# Substitutions in a nanobody against archaeal ATP synthase subunit F

The starting design was a 116-residue nanobody (VHH) that could not be placed with any confidence on its target, subunit F of an archaeal A-type ATP synthase. All structures and binding changes here were computed predictions, with nothing measured at the bench.

Target sequence: MEIAVIGSQDFIVGFRLAGIRKVHETTSETIQDRIIQILESEDIGILVINMKEMERLPSALRERLEESSSPVVIPVGTEEGDMRDKVRRAIGVDLYKGA

Starting nanobody: EVQLVESGGGLVQPGRSLTLSCAASGFIISDGFTGWYRQAPGKQRELVAAILDDLINYADSVKGRFTISRDNAKNSIYLQMNSLRPEDTALYYCAAFDLRTLKRYWGQGTQVTVSS

Modelled complex:
Amino acid sequence: MEIAVIGSQDFIVGFRLAGIRKVHETTSETIQDRIIQILESEDIGILVINMKEMERLPSALRERLEESSSPVVIPVGTEEGDMRDKVRRAIGVDLYKGA
Amino acid sequence: EVQLVESGGGLVQPGRSLTLSCAASGFIISDGFTGWYRQAPGKQRELVAAILDDLINYADSVKGRFTISRDNAKNSIYLQMNSLRPEDTALYYCAAFDLRTLKRYWGQGTQVTVSS
Repeated sequence: MEIAVIGSQDFIVGFRLAGIRKVHETTSETIQDRIIQILESEDIGILVINMKEMERLPSALRERLEESSSPVVIPVGTEEGDMRDKVRRAIGVDLYKGA
Repeated sequence: EVQLVESGGGLVQPGRSLTLSCAASGFIISDGFTGWYRQAPGKQRELVAAILDDLINYADSVKGRFTISRDNAKNSIYLQMNSLRPEDTALYYCAAFDLRTLKRYWGQGTQVTVSS
């Protein structure tokens, strides 16, 4: 199982510093295609996405992500300080399940 | 069986226009992420334009020049390419991604060459 993070440079930088390998910078023009690539792959278990970006997706794609179990989609808010803690909780939950 | 059939490619002079068409069968265009990709020689395939629901996205390099459209009754998408440049030369693919099955489908591609 792997973790992927997508978003603007400001959103993704903290996850890169936390050691996540699959961190992809996206724009409003590229984010949908990146999500489709992640759904198409079968090796991503967790997708982390900025909550505001997820809310702006077309409803069909947003609904598909909300019901997804592979990957599990973790929408993360933009409150500073809480973002890295929310990711650590999500990673810790997965480690307890798989370890 | 899903099929995507492109047409409309060709050789044109810079500044001219082309319209690409893609007819789908075995898949309802409005049910998925559909659009156009292109691949120039020696480059990676890149998204040109796509539609999902009523949201349309364009690559920055084609904004203002290309227009994607969808005709649900004909189960087809189109790409109107205006003000063509030599750097638009590529093999253009119609693609669809079915959000229910998570399967992606590609057409065979239609060549667009922009040259004097």

Each mutant was compared with the parent sequence, meaning the best design up to that point. Numbering is sequential along each chain and follows no antibody scheme.

## 1. L99W

L99W, in CDR3, scored below the parent sequence. It replaced leucine with a much bulkier aromatic residue, but neither design had a reliable pose, so no contact could explain the drop.

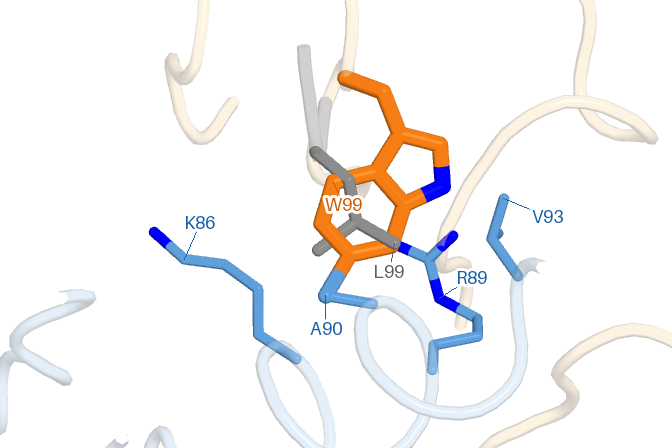
L99W, with the old binder laid onto the new pose, showing the old side chain in gray, the new in orange, and target Lys86, Arg89, Ala90 and Val93 in blue. Here and below, any dashes link polar atoms that lie close in one sampled model; the discussion ignores those that don't recur across predictions.

## 2. D53I

In CDR2, D53I was predicted to be damaging. Exchanging a short acid for a branched hydrophobic side chain left the nanobody's placement unresolved.

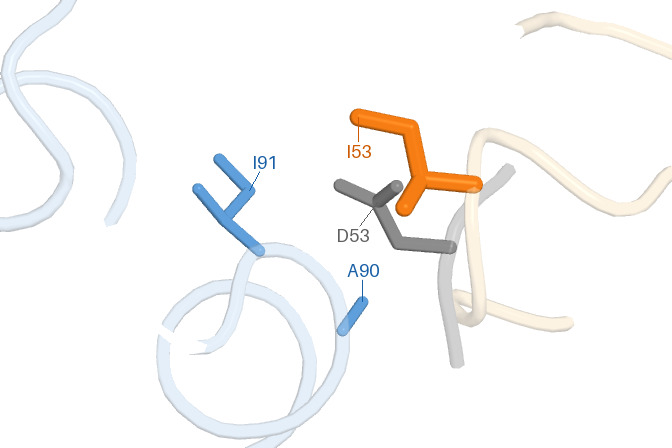
D53I near target Ala90 and Ile91, with the old binder overlaid on the new pose.

## 3. D53G

D53G also scored below the parent. Glycine removed the charge and allowed more backbone freedom, but no trustworthy binding mode emerged to show whether either mattered.

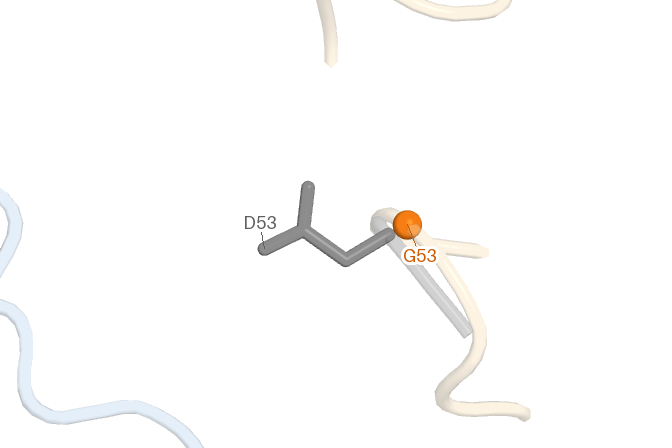
D53G, overlaid on the new pose, with no target residue close enough to draw.

## 4. L99S

The L99S substitution was predicted to destabilize the complex. Small, polar serine thus joined bulky tryptophan in doing worse than leucine, for reasons the uncertain poses could not reveal.

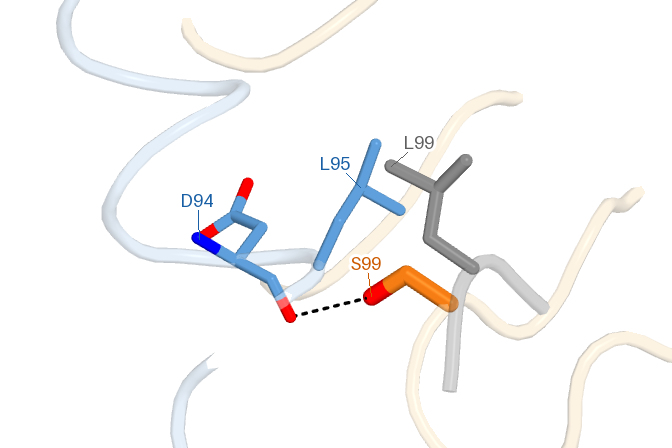
L99S near target Asp94 and Leu95, overlaid on the new pose.

## 5. N57H

N57H was predicted to be damaging. An imidazole ring replaced a small amide in CDR2, and the interface stayed too ill-defined to interpret.

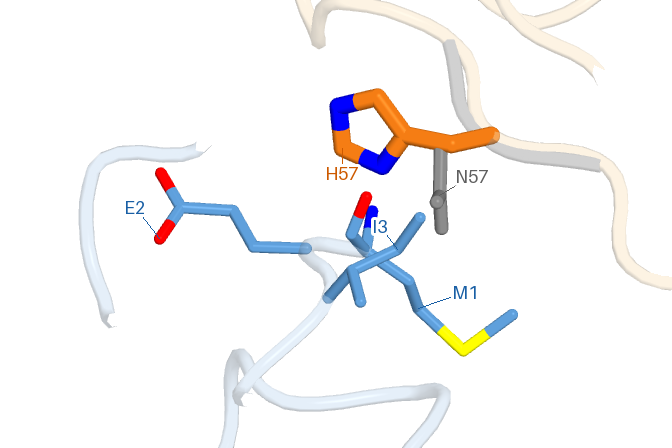
N57H near target Met1, Glu2 and Ile3, overlaid on the new pose.

## 6. F97G

The F97G mutant scored below the parent, which was still the starting design. CDR3 lost an aromatic ring, though without a dependable pose its role was unclear.

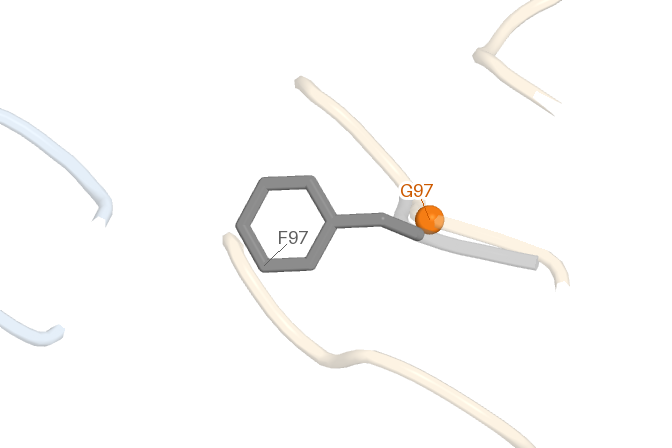
F97G, overlaid on the new pose, with no target residue within drawing distance.

## 7. D53E

D53E was predicted to be advantageous, and the nanobody now took up a defined position. Its Glu53 rested against target Pro58 and hydrogen-bonded to the backbone of Ser59 and Ala60, as well as to the Ser59 side chain. These target residues lie at the start of a helix, where exposed backbone NH groups suit a carboxylate. Since the charge was unchanged, the extra methylene probably supplied the reach. This mutant became the parent.

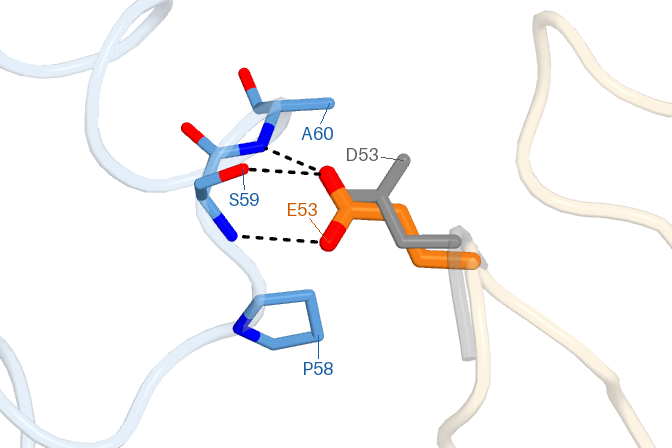
D53E beside target Pro58, Ser59 and Ala60.

## 8. F33Y

F33Y, in CDR1, was predicted to stabilize the complex. Phenylalanine had touched target Gln32, Asp33 and Ile36. Tyrosine kept the packing against Asp33 and Ile36 and added a hydrogen bond to that aspartate. A ring tipped with a hydroxyl appeared to suit a helix face that set a hydrophobic residue beside an acid. The substitution was kept.

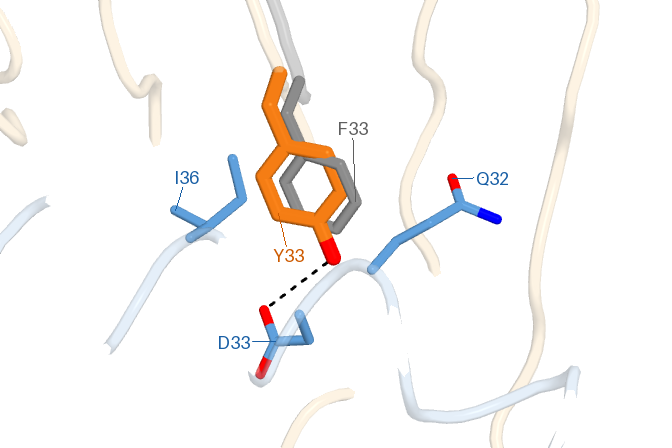
F33Y beside target Gln32, Asp33 and Ile36.

## 9. L102R

With L102R, the nanobody scored above its parent. In CDR3, Leu102 had lain against target Leu39 and Arg64. Arginine preserved both contacts and hydrogen-bonded to the target backbone at Leu39 and Ser70. It also brought a positive charge close to Arg64, a cost the new bonds presumably outweighed. Arg102 was carried forward.

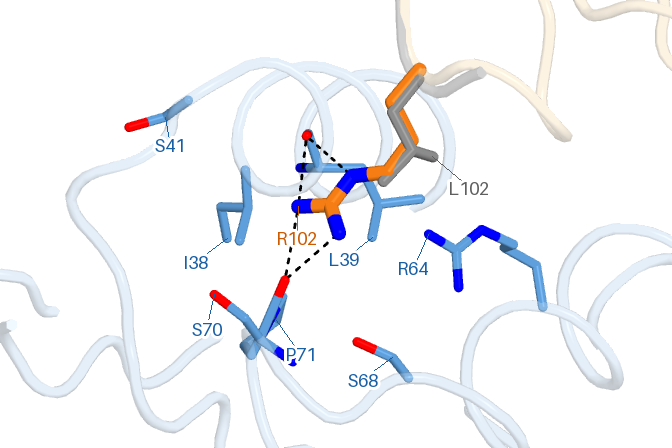
L102R among target residues including Leu39, Arg64 and Ser70.

## 10. E53D

The reversion E53D was predicted to be damaging. Binder Asp53 still touched target Pro58 and bonded to the Ala60 backbone, but it lost the hydrogen bonds to Ser59 and the packing against Ala60. This supported the idea that side-chain length mattered here, and Glu53 stayed.

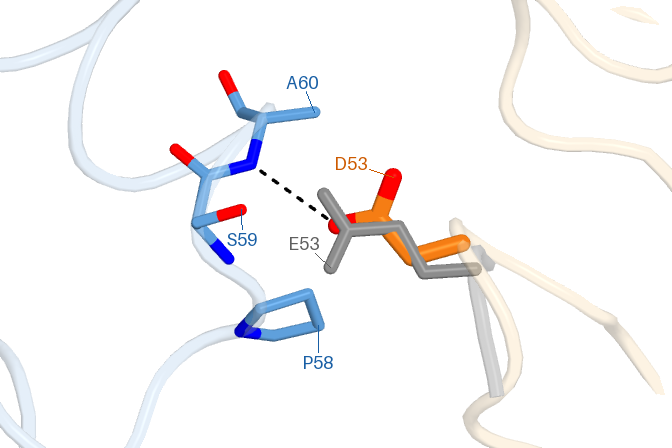
E53D beside target Pro58, Ser59 and Ala60.

## 11. F97T

F97T scored far below the parent. The binder's Phe97 had covered Ile36, Leu39 and Glu40 on a target helix, whereas the threonine mutant could not be placed reliably. Together with the earlier glycine result, this suggested that the position needed a large hydrophobic surface.

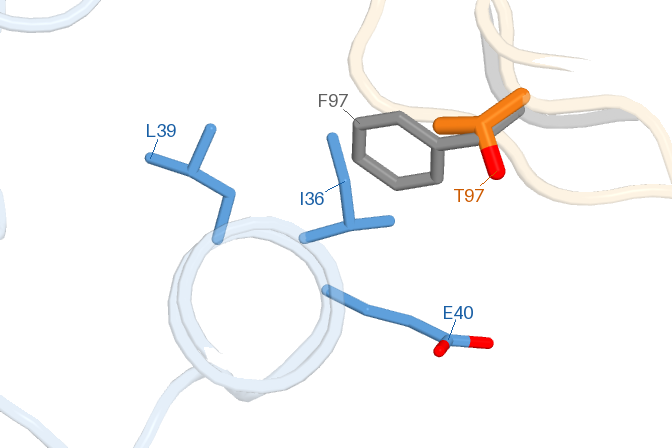
F97T laid onto the parent's pose, with target Ile36, Leu39 and Glu40.

## 12. L55S

In CDR2, L55S was predicted to be advantageous. Leucine had leaned on target Gln32 and Pro58, and serine gave up that packing for a hydrogen bond to Gln32. A small polar partner may have suited the glutamine amide better than a hydrophobic one. Ser55 joined the parent sequence.

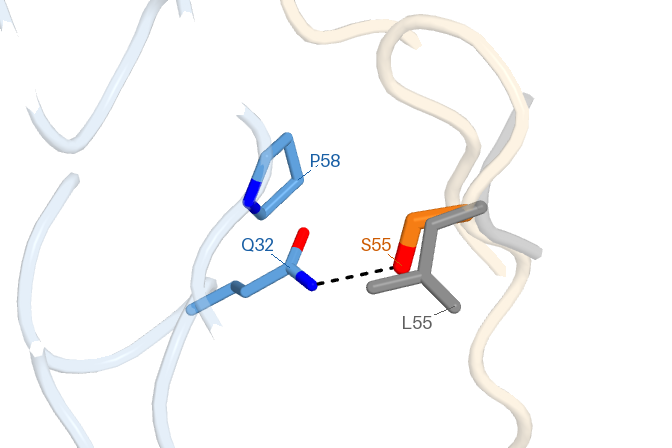
L55S beside target Gln32 and Pro58.

## 13. Y33M

Y33M was predicted to destabilize the complex. Methionine still contacted target Asp33 and Ile36 but lacked tyrosine's hydrogen bond to the aspartate. As with phenylalanine, packing alone seemed to offer less, although losing the rigid ring may also have contributed.

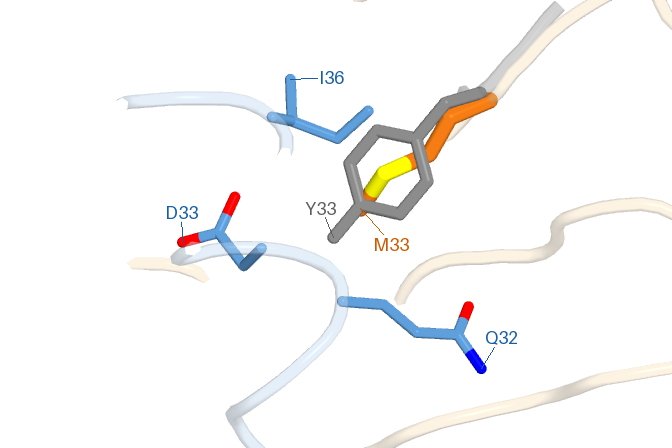
Y33M beside target Gln32, Asp33 and Ile36.

## 14. R104Y

The CDR3 substitution R104Y was predicted to be severely damaging. Binder Arg104 had lain alongside target Glu40 and formed a salt bridge with it. With tyrosine the pose became uncertain, plausibly because a neutral ring could not replace that charge pairing.

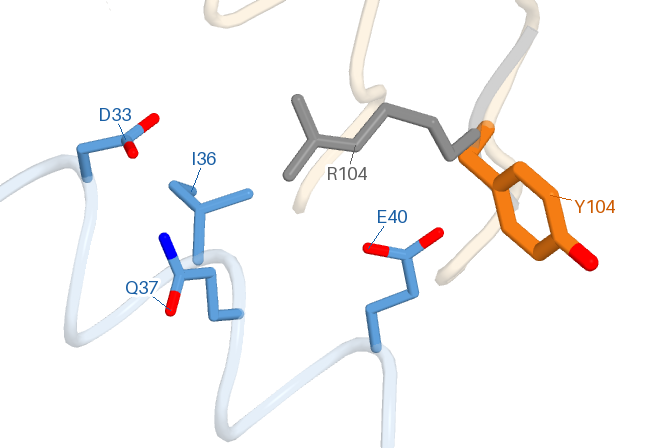
R104Y laid onto the parent's pose, with target Asp33, Ile36, Gln37 and Glu40.

## 15. R102N

R102N was predicted to be tolerated, scoring about level with the parent. Asparagine stayed against target Leu39 and traded arginine's bonds to the Leu39 and Ser70 backbone for a hydrogen bond to target Arg64. Elsewhere, binder Lys63 lost its packing against target Glu29. The position seemed to accept different ways of combining packing with hydrogen bonding, which leucine's side chain could not do. The parent kept Arg102.

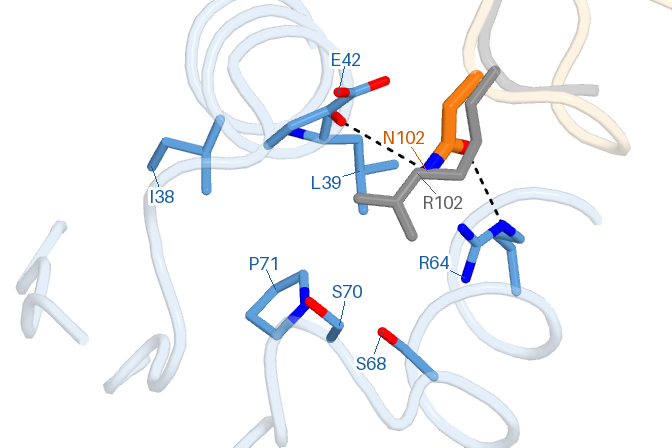
R102N among target residues including Leu39, Arg64 and Ser70.

## 16. Y33A

Y33A was predicted to destabilize the complex greatly. Alanine removed both the ring that met target Asp33 and Ile36 and the hydroxyl that bonded to the aspartate, and no convincing pose remained. The milder loss with methionine suggested that bulk helped seat the nanobody, with the hydrogen bond adding to it.

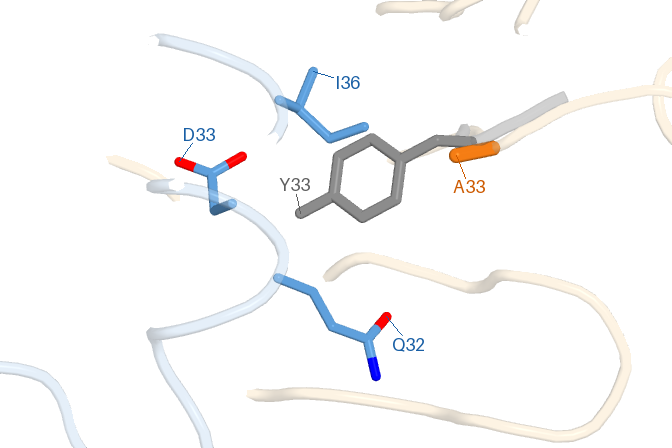
Y33A laid onto the parent's pose, with target Gln32, Asp33 and Ile36.

## 17. N57S

The N57S mutant scored about the same as the parent. Asparagine and serine both touched target Glu29, so these small polar residues looked interchangeable, whereas the larger histidine had done worse in the starting background. Asn57 was retained.

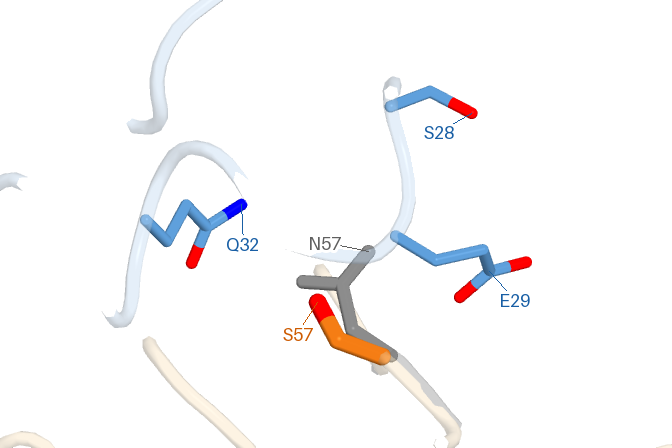
N57S beside target Ser28, Glu29 and Gln32.

## 18. L99E

L99E scored far below the parent. Binder Leu99 had nestled against target Ala60 while its backbone hydrogen-bonded to Arg64. With glutamate, the nanobody had no reliable placement. The nearby arginine might have seemed to invite an acid, but the losses with glutamate, serine and tryptophan together pointed to a preference for a medium-sized hydrophobic side chain.

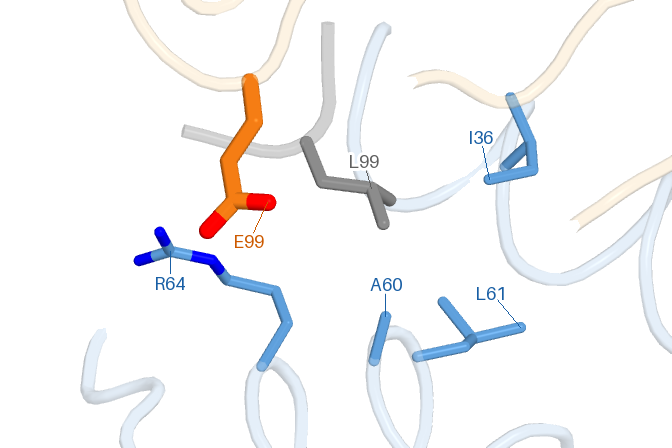
L99E laid onto the parent's pose, with target Ile36, Ala60, Leu61 and Arg64.

## The best design and what the predictions favor

The best of the series was F33Y/D53E/L55S/L102R, which scored far above the starting design and had a confidently predicted interface.

Final sequence: EVQLVESGGGLVQPGRSLTLSCAASGFIISDGYTGWYRQAPGKQRELVAAILEDSINYADSVKGRFTISRDNAKNSIYLQMNSLRPEDTALYYCAAFDLRTRKRYWGQGTQVTVSS

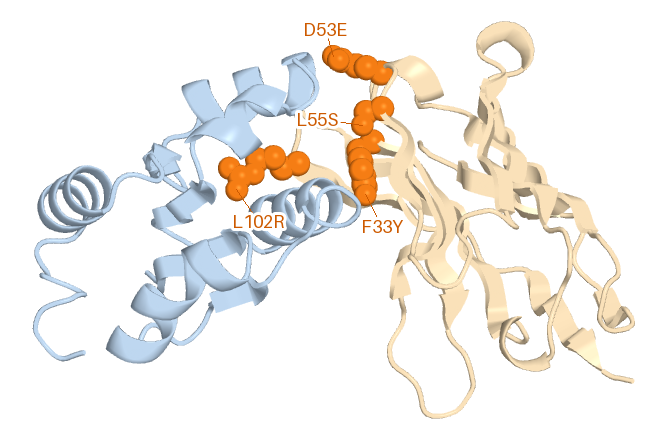
The whole final complex, with the target pale blue, the binder pale orange and the side chains that differ from the start as orange spheres.

Along the target helix from Gln32 to Glu40, the predictions favored hydrophobic cover flanked by polar partners. On the binder, that meant a large ring at Phe97 over target Ile36 and Leu39, Tyr33 to pack and hydrogen-bond at target Asp33, positively charged Arg104 opposite Glu40, and small, polar Ser55 facing Gln32. The binder's framework also took part, with Tyr37 and Leu47 meeting target Asp33 and Lys63 pairing with Glu29, though these positions were not varied.

Around the target helix beginning at Ser59, the predictions favored an acid with glutamate's reach at binder position 53 and leucine at 99. There was more latitude at binder position 102, where arginine or asparagine supplied hydrogen bonds beside target Leu39, and at 57, where asparagine or serine served against Glu29.

The changes most worth avoiding, by these predictions, were small side chains at binder positions 33 and 97, an acid at 99, and a neutral ring in place of Arg104. Shortening Glu53 or giving up the Tyr33 hydrogen bond carried a smaller but clear predicted cost.